The starting design was a nanobody set against a glycosyltransferase family 2 protein from Gammaproteobacteria, lying mainly across two helices and their neighboring loops.

Target sequence: MKENKLYKLTIIVAAYNVEQYIKDCISSFLVQKEDWAQLVIVNDGSTDDTAAIISNMINGLSNVSLIQKKNGGLSSARNFGIDFCINNSEYISFLDGDDLLSNDYLTSFLEHYECNNSDIIEFNIQRFFEKRFYITYCEYM

Starting nanobody: QVQLQESGGGLVQAGGSLRLSCAVSGITVSTEDMYWYRQAPGKQRELVAIIFKSGLIMYADSAKGRFTISRDNTKNTVYLQMDNLKPEDTAVYYCNAWLGPDQYWGQGTQVTVSS

This is the structural model for those sequences.
Amino acid sequence: MKENKLYKLTIIVAAYNVEQYIKDCISSFLVQKEDWAQLVIVNDGSTDDTAAIISNMINGLSNVSLIQKKNGGLSSARNFGIDFCINNSEYISFLDGDDLLSNDYLTSFLEHYECNNSDIIEFNIQRFFEKRFYITYCEYM
Amino acid sequence: QVQLQESGGGLVQAGGSLRLSCAVSGITVSTEDMYWYRQAPGKQRELVAIIFKSGLIMYADSAKGRFTISRDNTKNTVYLQMDNLKPEDTAVYYCNAWLGPDQYWGQGTQVTVSS
Repeated sequence: MKENKLYKLTIIVAAYNVEQYIKDCISSFLVQKEDWAQLVIVNDGSTDDTAAIISNMINGLSNVSLIQKKNGGLSSARNFGIDFCINNSEYISFLDGDDLLSNDYLTSFLEHYECNNSDIIEFNIQRFFEKRFYITYCEYM
Repeated sequence: QVQLQESGGGLVQAGGSLRLSCAVSGITVSTEDMYWYRQAPGKQRELVAIIFKSGLIMYADSAKGRFTISRDNTKNTVYLQMDNLKPEDTAVYYCNAWLGPDQYWGQGTQVTVSS
């Protein structure tokens, strides 16, 4: 019934042994979360408290998901996140588990999304996200 | 023993101000992230403000420009100054902190904003 949920943006977090940082990373999304955005956290086989912290933090939340996988490195973790959201998200971005979103990240994305029917704006968002620039960028930043 | 105790809630008219306090023991507020959440009746608990251990501060969009999180390291206390209050700010407000993988919550303080 609700399989047709389409997110405007999925933020894919690759997490490996980031117990010191992961709660900051997740909270930077949660403080600004919107119904049209989701967070997909891929735990790349962490051996510290990373997975426990994630599970504890996201319990009961509807647009935050945890994927557990055997350690395979950054590209593998990102591919798991992409596979999870490929059919239910228009745009993706990447965030490392030891980084933060800026406080205006989702607002900035939405402004570009609502105004953006140009290849330049879409390319700027994709290019920065794909290069792991972690930015609250309006497209001209 | 980790303890968090919120105070400062109450009934206030729209446009008014309140300052919430969270007295903390067992966790040092100057070296840990500190969080304010709120929960309105029938709604999910939502994160309102963060002060990171680095001193970086973040706010929910509903709080930006109206709420200010701060801490007093000598009293080991975290504050949420709430100005220009609106009826939609009515909720139980909780402070929250972590020690390792475990989170700790206060009992909450009720804020009621009448129109």

Numbering runs sequentially along each chain, without an antibody scheme. All structures and binding effects here were computed, not measured in a laboratory.

The binder's Tyr35, Leu47, Ile50, Phe52 and Met58 covered a target patch formed by Asp24, Ser27, Ser28, Leu30, Val31 and Leu100. In CDR3, Trp98 rested against the target's Lys23, Ile53, Asn56 and Met57. In CDR1, Asp33 formed a salt bridge with the target's Lys23 while sitting near the like-charged Asp24. Each trial made substitutions in the parent, the best design so far.

## Trial 1: F52Y and I57L

In the F52Y, I57L variant, the predicted interaction was greatly weakened. In the parent's CDR2, Phe52 lay against the target's Asp24 and Leu100, and Ile57 grazed its Asn103. The changes were modest, an added hydroxyl and a shifted branch, but the variant could not be placed reliably, so contacts offered no explanation.

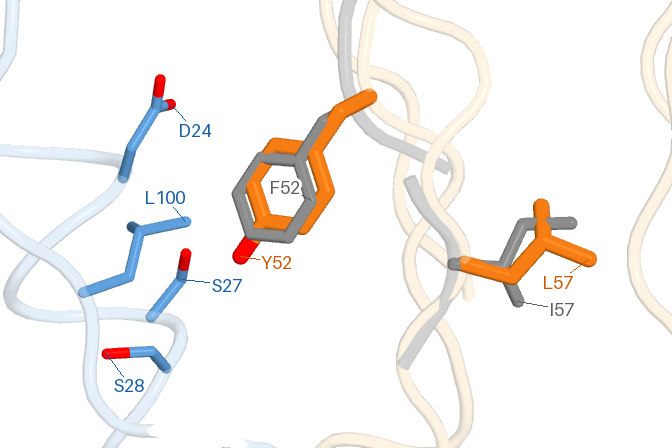
F52Y and I57L laid onto the parent's pose near the target's Asp24, Ser27 and Leu100, with old side chains gray, new ones orange and target residues blue. Throughout, dashed lines are the polar contacts of just the one model drawn; the text goes by what most predictions agree on, which may be fewer bonds.

## Trial 2: M58L and D102L

With M58L and D102L, predicted binding worsened. Met58 had reached the target's Ser28, Val31, Leu100 and Asn103, whereas Leu58 met Leu30 and Leu61 in a different pose. In CDR3, Leu102 lost Asp102's faint contact with the target's Asn56. Methionine's flexible, unbranched chain may have suited the original site better.

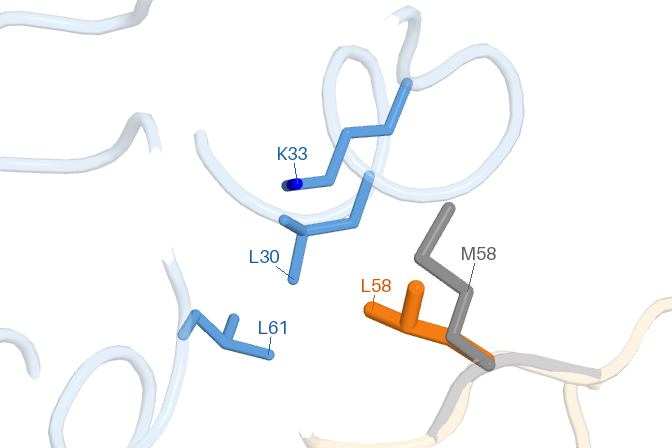
M58L, with the parent laid onto the new pose, near the target's Leu30, Lys33 and Leu61.

## Trial 3: D102E and Q103Y

Upon D102E and Q103Y, the modelled complex formed far less readily. The binder's Gln103 had hydrogen-bonded to the backbone of the target's Asn56, which Asp102 only brushed. A rigid tyrosine might not reproduce that amide's bond, though no dependable pose emerged to show it.

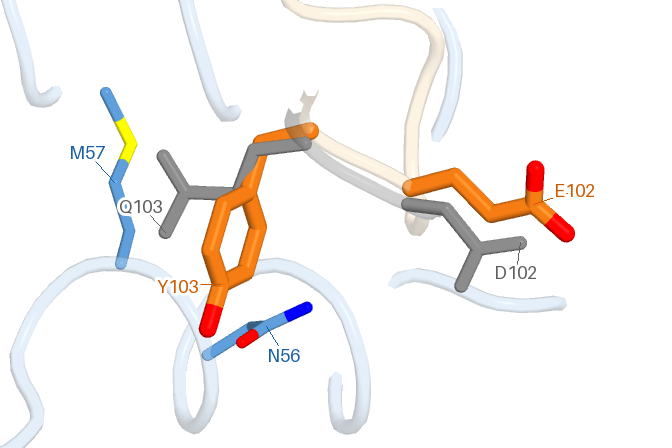
Q103Y and D102E laid onto the parent's pose beside the target's Asn56 and Met57.

## Trial 4: F52I and Y59G

Predicted binding after F52I and Y59G was sharply reduced. Ile52 still touched the target's Asp24 but exchanged Leu100 for Phe128, and Gly59 lost Tyr59's backbone hydrogen bond to the target's Asn103. The binder's Ala60 and Asp61 gained contact with the target's Val31, while Ile50's packing and Asp33's salt bridge disappeared. Removing both rings may have unsettled CDR2.

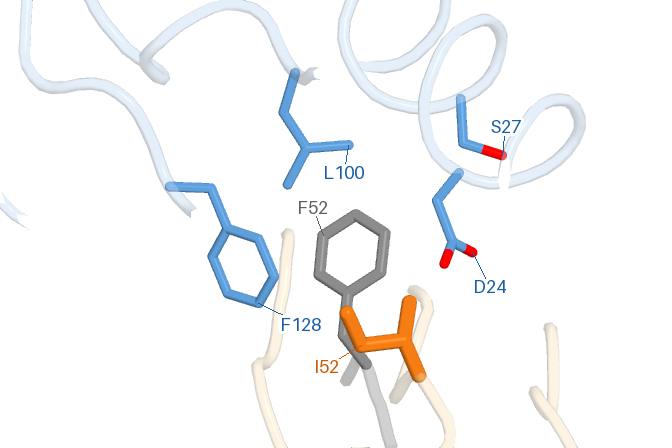
F52I among the target's Asp24, Ser27, Leu100 and Phe128.

## Trial 5: L99K and D102S

L99K and D102S likely made a much looser binder than the parent, by prediction. Leu99 had no lasting target contact and Asp102 very little, and neither replacement found any. The pose changed nonetheless, perhaps through CDR3's shape or charge, but the local contacts did not explain the loss.

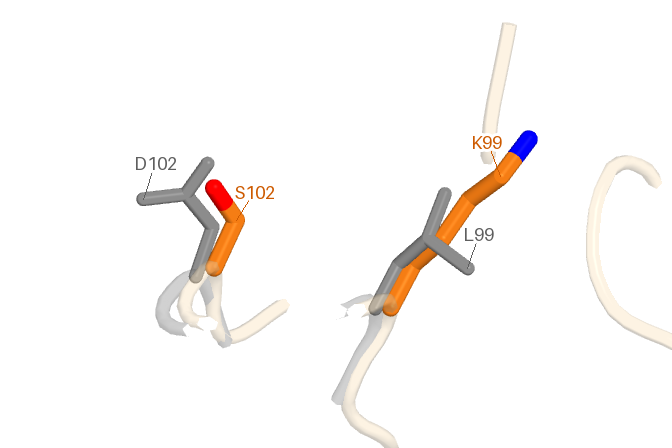
D102S and L99K, with the parent laid onto the new pose and no target residue near enough to draw.

## Trial 6: Y59S and P101L

Swapping in Y59S and P101L left a weaker predicted binder. Ser59 kept the backbone hydrogen bond to the target's Asn103. Leu101 preserved proline's contacts with the target's Asp49 and Asn56 and added Ala52 and Ile53, while the binder's Asp33 lost its salt bridge. The extra packing brought no net gain, possibly because proline's rigidity or tyrosine's bulk had supported the loops.

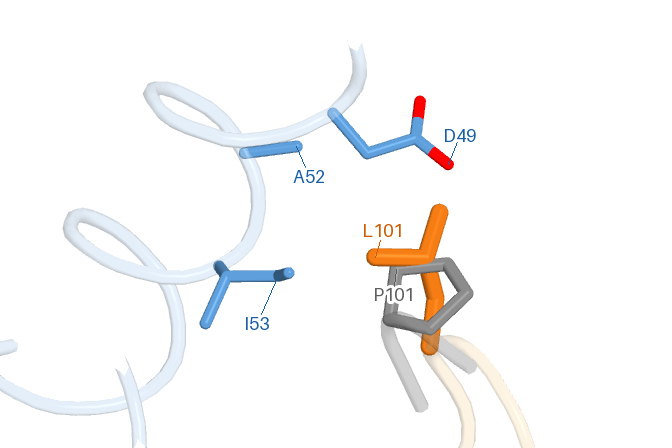
P101L beside the target's Asp49, Ala52 and Ile53.

## Trial 7: Y59N and P101E

In the Y59N, P101E variant, the computed interaction was much weaker. Tyr59 had bonded to the target's Asn103 and Pro101 had rested on its Asp49, but the variant had no trustworthy placement. Glutamate would bring negative charge near that aspartate while also freeing the backbone, and either effect could have hurt.

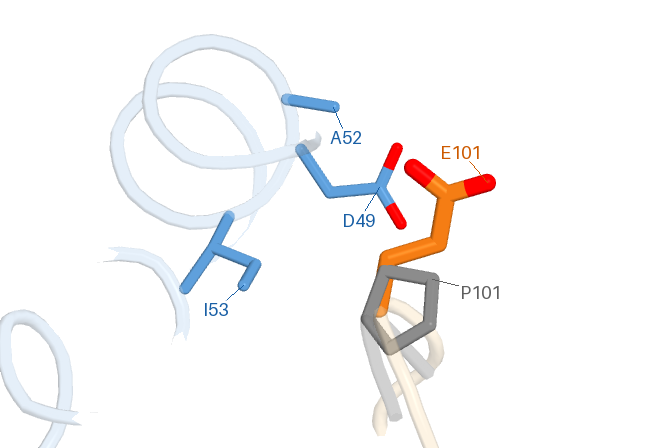
P101E near the target's Asp49, Ala52 and Ile53.

## Trial 8: L56K and P101N

With L56K and P101N, predicted binding fell steeply. The binder's Leu56, in CDR2, had only skimmed the target's Leu100, and the variant's position was too uncertain to assign contacts. Even a neutral replacement for Pro101 accompanied a loss, consistent with its ring bracing CDR3, though the new lysine could also have been responsible.

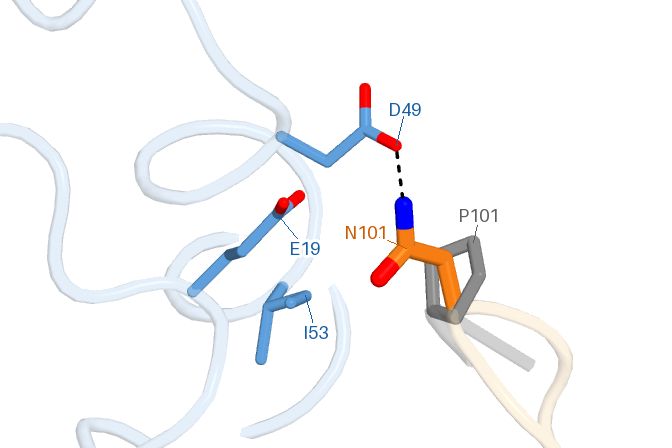
P101N near the target's Glu19, Asp49 and Ile53.

## Trial 9: D33S and M58I

Upon D33S and M58I, the modelled complex formed much less readily. Ser33 gave up the salt bridge to the target's Lys23 and, along with the binder's Tyr35, hydrogen-bonded to Asp24. Ile58 kept the target's Val31 and Asn103 but lost Ser28 and Leu100. Hydrogen bonds from the binder's Lys64 to the target's Asn103, and from Pro101 to the target's Asn56, also vanished. Shorter, branched isoleucine may have filled methionine's site poorly.

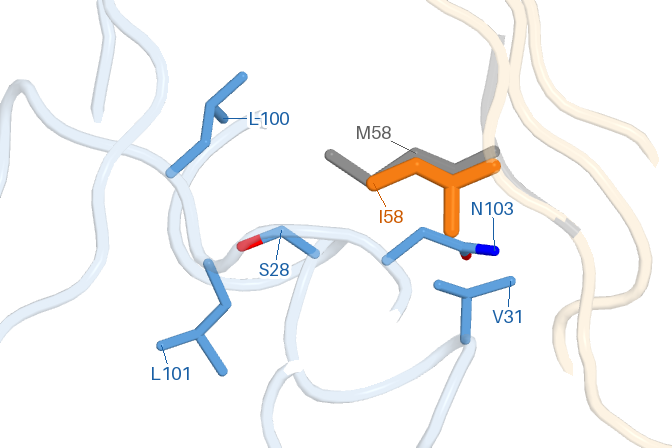
M58I among the target's Ser28, Val31, Leu100 and Asn103.

## Trial 10: D33Y and D102L

Computed binding after D33Y and D102L dropped greatly. Tyrosine replaced the salt-bridging aspartate with a large ring that might crowd the target's Lys23 and Asp24, while Leu102 put a greasy group at the interface's edge. Without a credible pose, neither explanation could be checked.

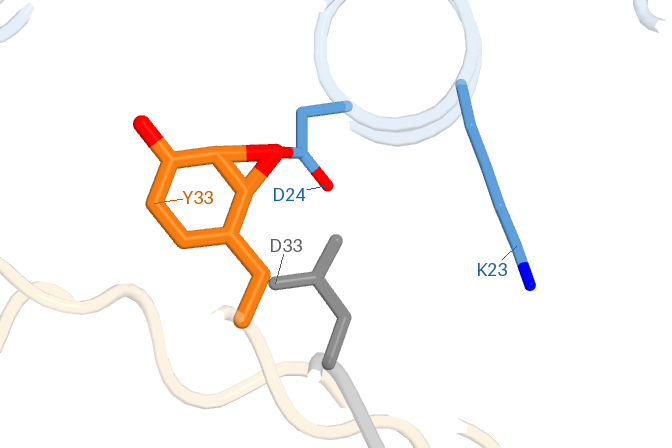
D33Y beside the target's Lys23 and Asp24.

## Trial 11: I57T and W98F

I57T and W98F made the binder much looser than the parent in the prediction. Trp98 had spanned the target's Lys23, Ile53, Asn56 and Met57, whereas Phe98 met only Lys23 and Asp24 in an altered pose. Thr57 left the target's Asn103 and made a backbone hydrogen bond to its Lys33. The smaller ring may have been unable to bridge the helices.

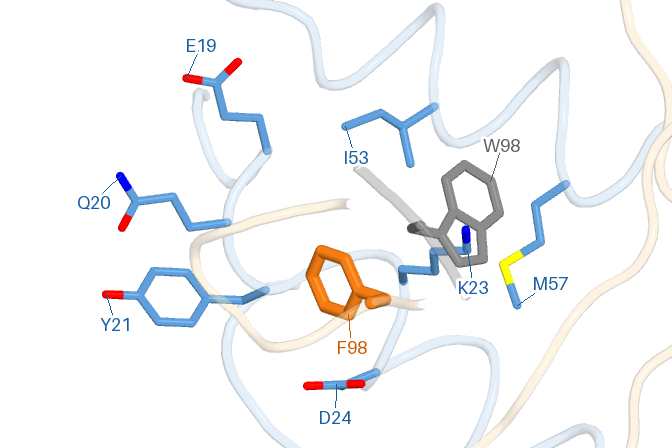
W98F with the target's Lys23, Asp24, Ile53 and Met57.

## Trial 12: I50T and D102N

Swapping in I50T and D102N gave a far weaker predicted binder. Ile50, in CDR2, had sat against the target's Ser27 and Val31, while position 102 was peripheral. The variant found no reliable placement, but threonine, smaller and more polar, would plausibly cover the valine less well.

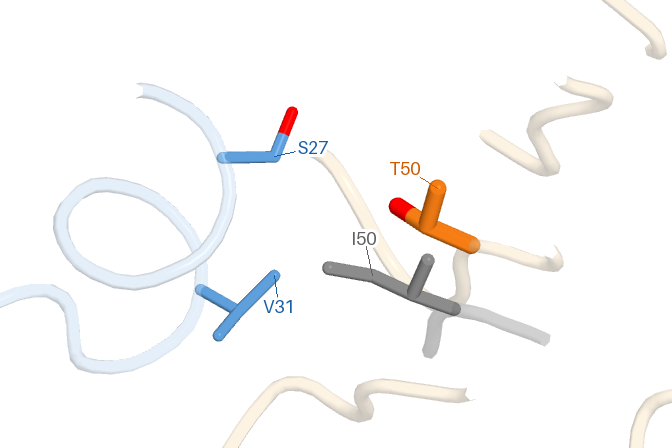
I50T next to the target's Ser27 and Val31.

## Trial 13: I50F and Q103S

In the I50F, Q103S variant, the modelled interaction was severely weakened. Its placement was again uncertain. Phenylalanine may have been too bulky for Ile50's spot against the target's Ser27 and Val31, and serine too short to make Gln103's bond to the target's Asn56.

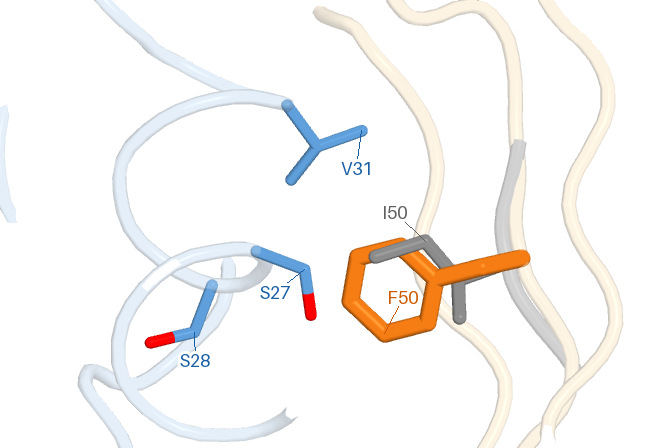
I50F laid onto the parent's pose by the target's Ser27, Ser28 and Val31.

## Trial 14: Y59A and W98F

With Y59A and W98F, predicted binding worsened greatly. The pose shifted, and Ala59 lost the bond to the target's Asn103. Phe98 touched the target's Lys23 and Ile53 and made a backbone hydrogen bond to Lys23, but no longer reached Asn56 or Met57. This second loss with W98F suggested that tryptophan's breadth mattered, although it was never replaced alone.

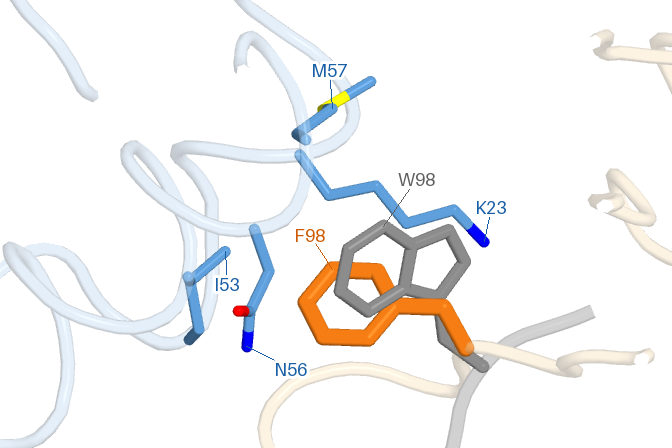
W98F among the target's Lys23, Ile53, Asn56 and Met57.

## Trial 15: D33S and D102N

Upon D33S and D102N, the modelled complex formed more readily, and this variant became the parent. Ser33 and Tyr35 hydrogen-bonded to the target's Asp24, and the binder's Lys53 bonded to the backbone of the target's Gln20. Asn102 made no lasting contact. Replacing a repelling charge with a hydrogen bond plausibly outweighed the lost Lys23 salt bridge. Both substitutions had appeared in losing variants, which cast suspicion on their partners there, M58I and I50T.

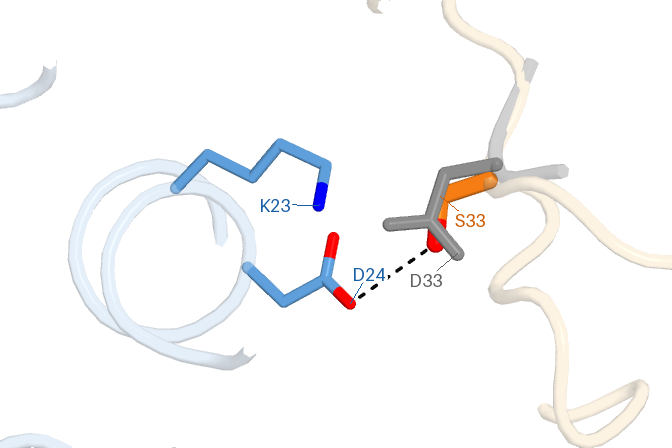
D33S beside the target's Lys23 and Asp24.

## Trial 16: F52Y and K53P

Predicted binding after F52Y and K53P improved, and both were carried forward. Tyr52 kept phenylalanine's contacts with the target's Asp24 and Leu100, adding hydrogen bonds to Ser27 and the Asp24 backbone. Pro53 gave up the bond to the target's Gln20 but removed a positive charge near its Lys23, and may have stiffened CDR2. F52Y had lost alongside I57L in an earlier parent, so its value may depend on its neighbors.

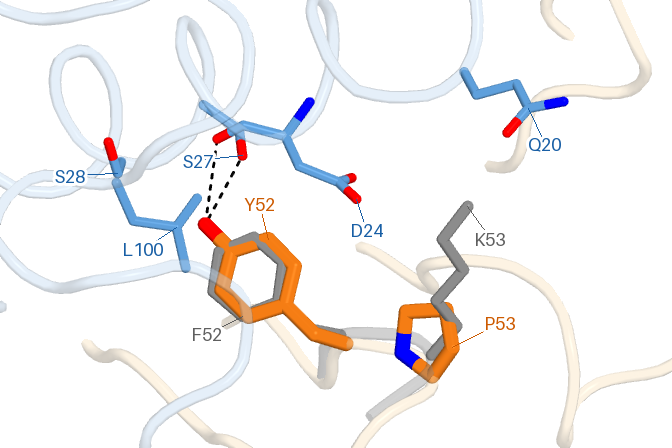
F52Y and K53P near the target's Gln20, Asp24, Ser27 and Leu100.

## Trial 17: I50Q and I57W

I50Q and I57W were predicted to make a far looser binder than the parent. Glutamine put a polar group where Ile50 had met the target's Ser27 and Val31, and tryptophan added bulk where Ile57 had grazed its Asn103. No dependable pose resulted, so a poor fit at either position remained an inference.

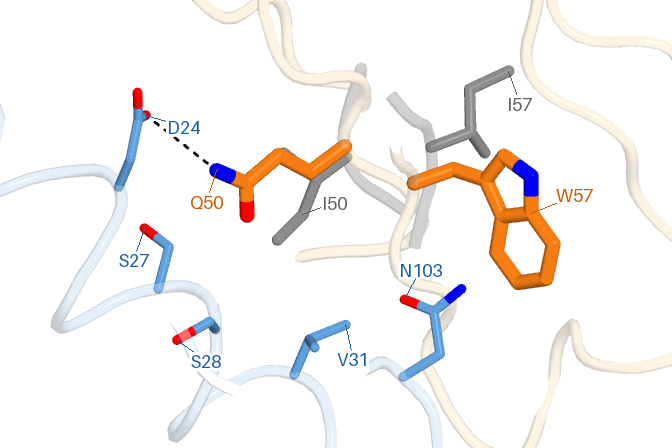
I50Q and I57W near the target's Ser27, Val31 and Asn103.

## The resulting design

The best design came from trial 16 and carried D33S, F52Y, K53P and D102N. Its predicted binding was far better than the start's, and its interface was modelled with confidence.

Final nanobody: QVQLQESGGGLVQAGGSLRLSCAVSGITVSTESMYWYRQAPGKQRELVAIIYPSGLIMYADSAKGRFTISRDNTKNTVYLQMDNLKPEDTAVYYCNAWLGPNQYWGQGTQVTVSS

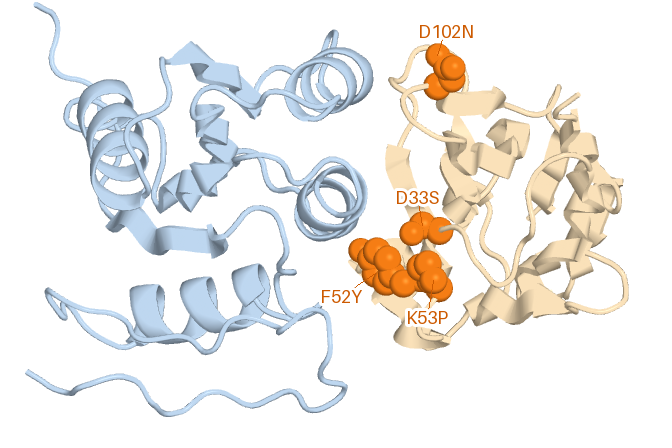
The whole final complex, with the target pale blue, the binder pale orange and side chains that differ from the start as orange spheres.

The predictions favored neutral hydrogen-bond donors around the target's Asp24 and Ser27, supplied by Ser33, Tyr35 and Tyr52. Beside them, Leu47, a medium-sized hydrophobic Ile50 and an unbranched Met58 covered the patch around the target's Val31. In CDR3, they favored a broad Trp98 between the helices, a rigid Pro101 against the target's Asp49, and Gln103's amide reaching its Asn56. Tyr59's backbone and Lys64 held the target's Asn103.

They disfavored like charges near the target's Lys23 and Asp24, polar or bulky residues at binder position 50, branching at 58 and a smaller ring at 98. Every variant that replaced the binder's Ile57 or Tyr59 also fared worse. Because substitutions always came in pairs, each single-position preference remains an inference.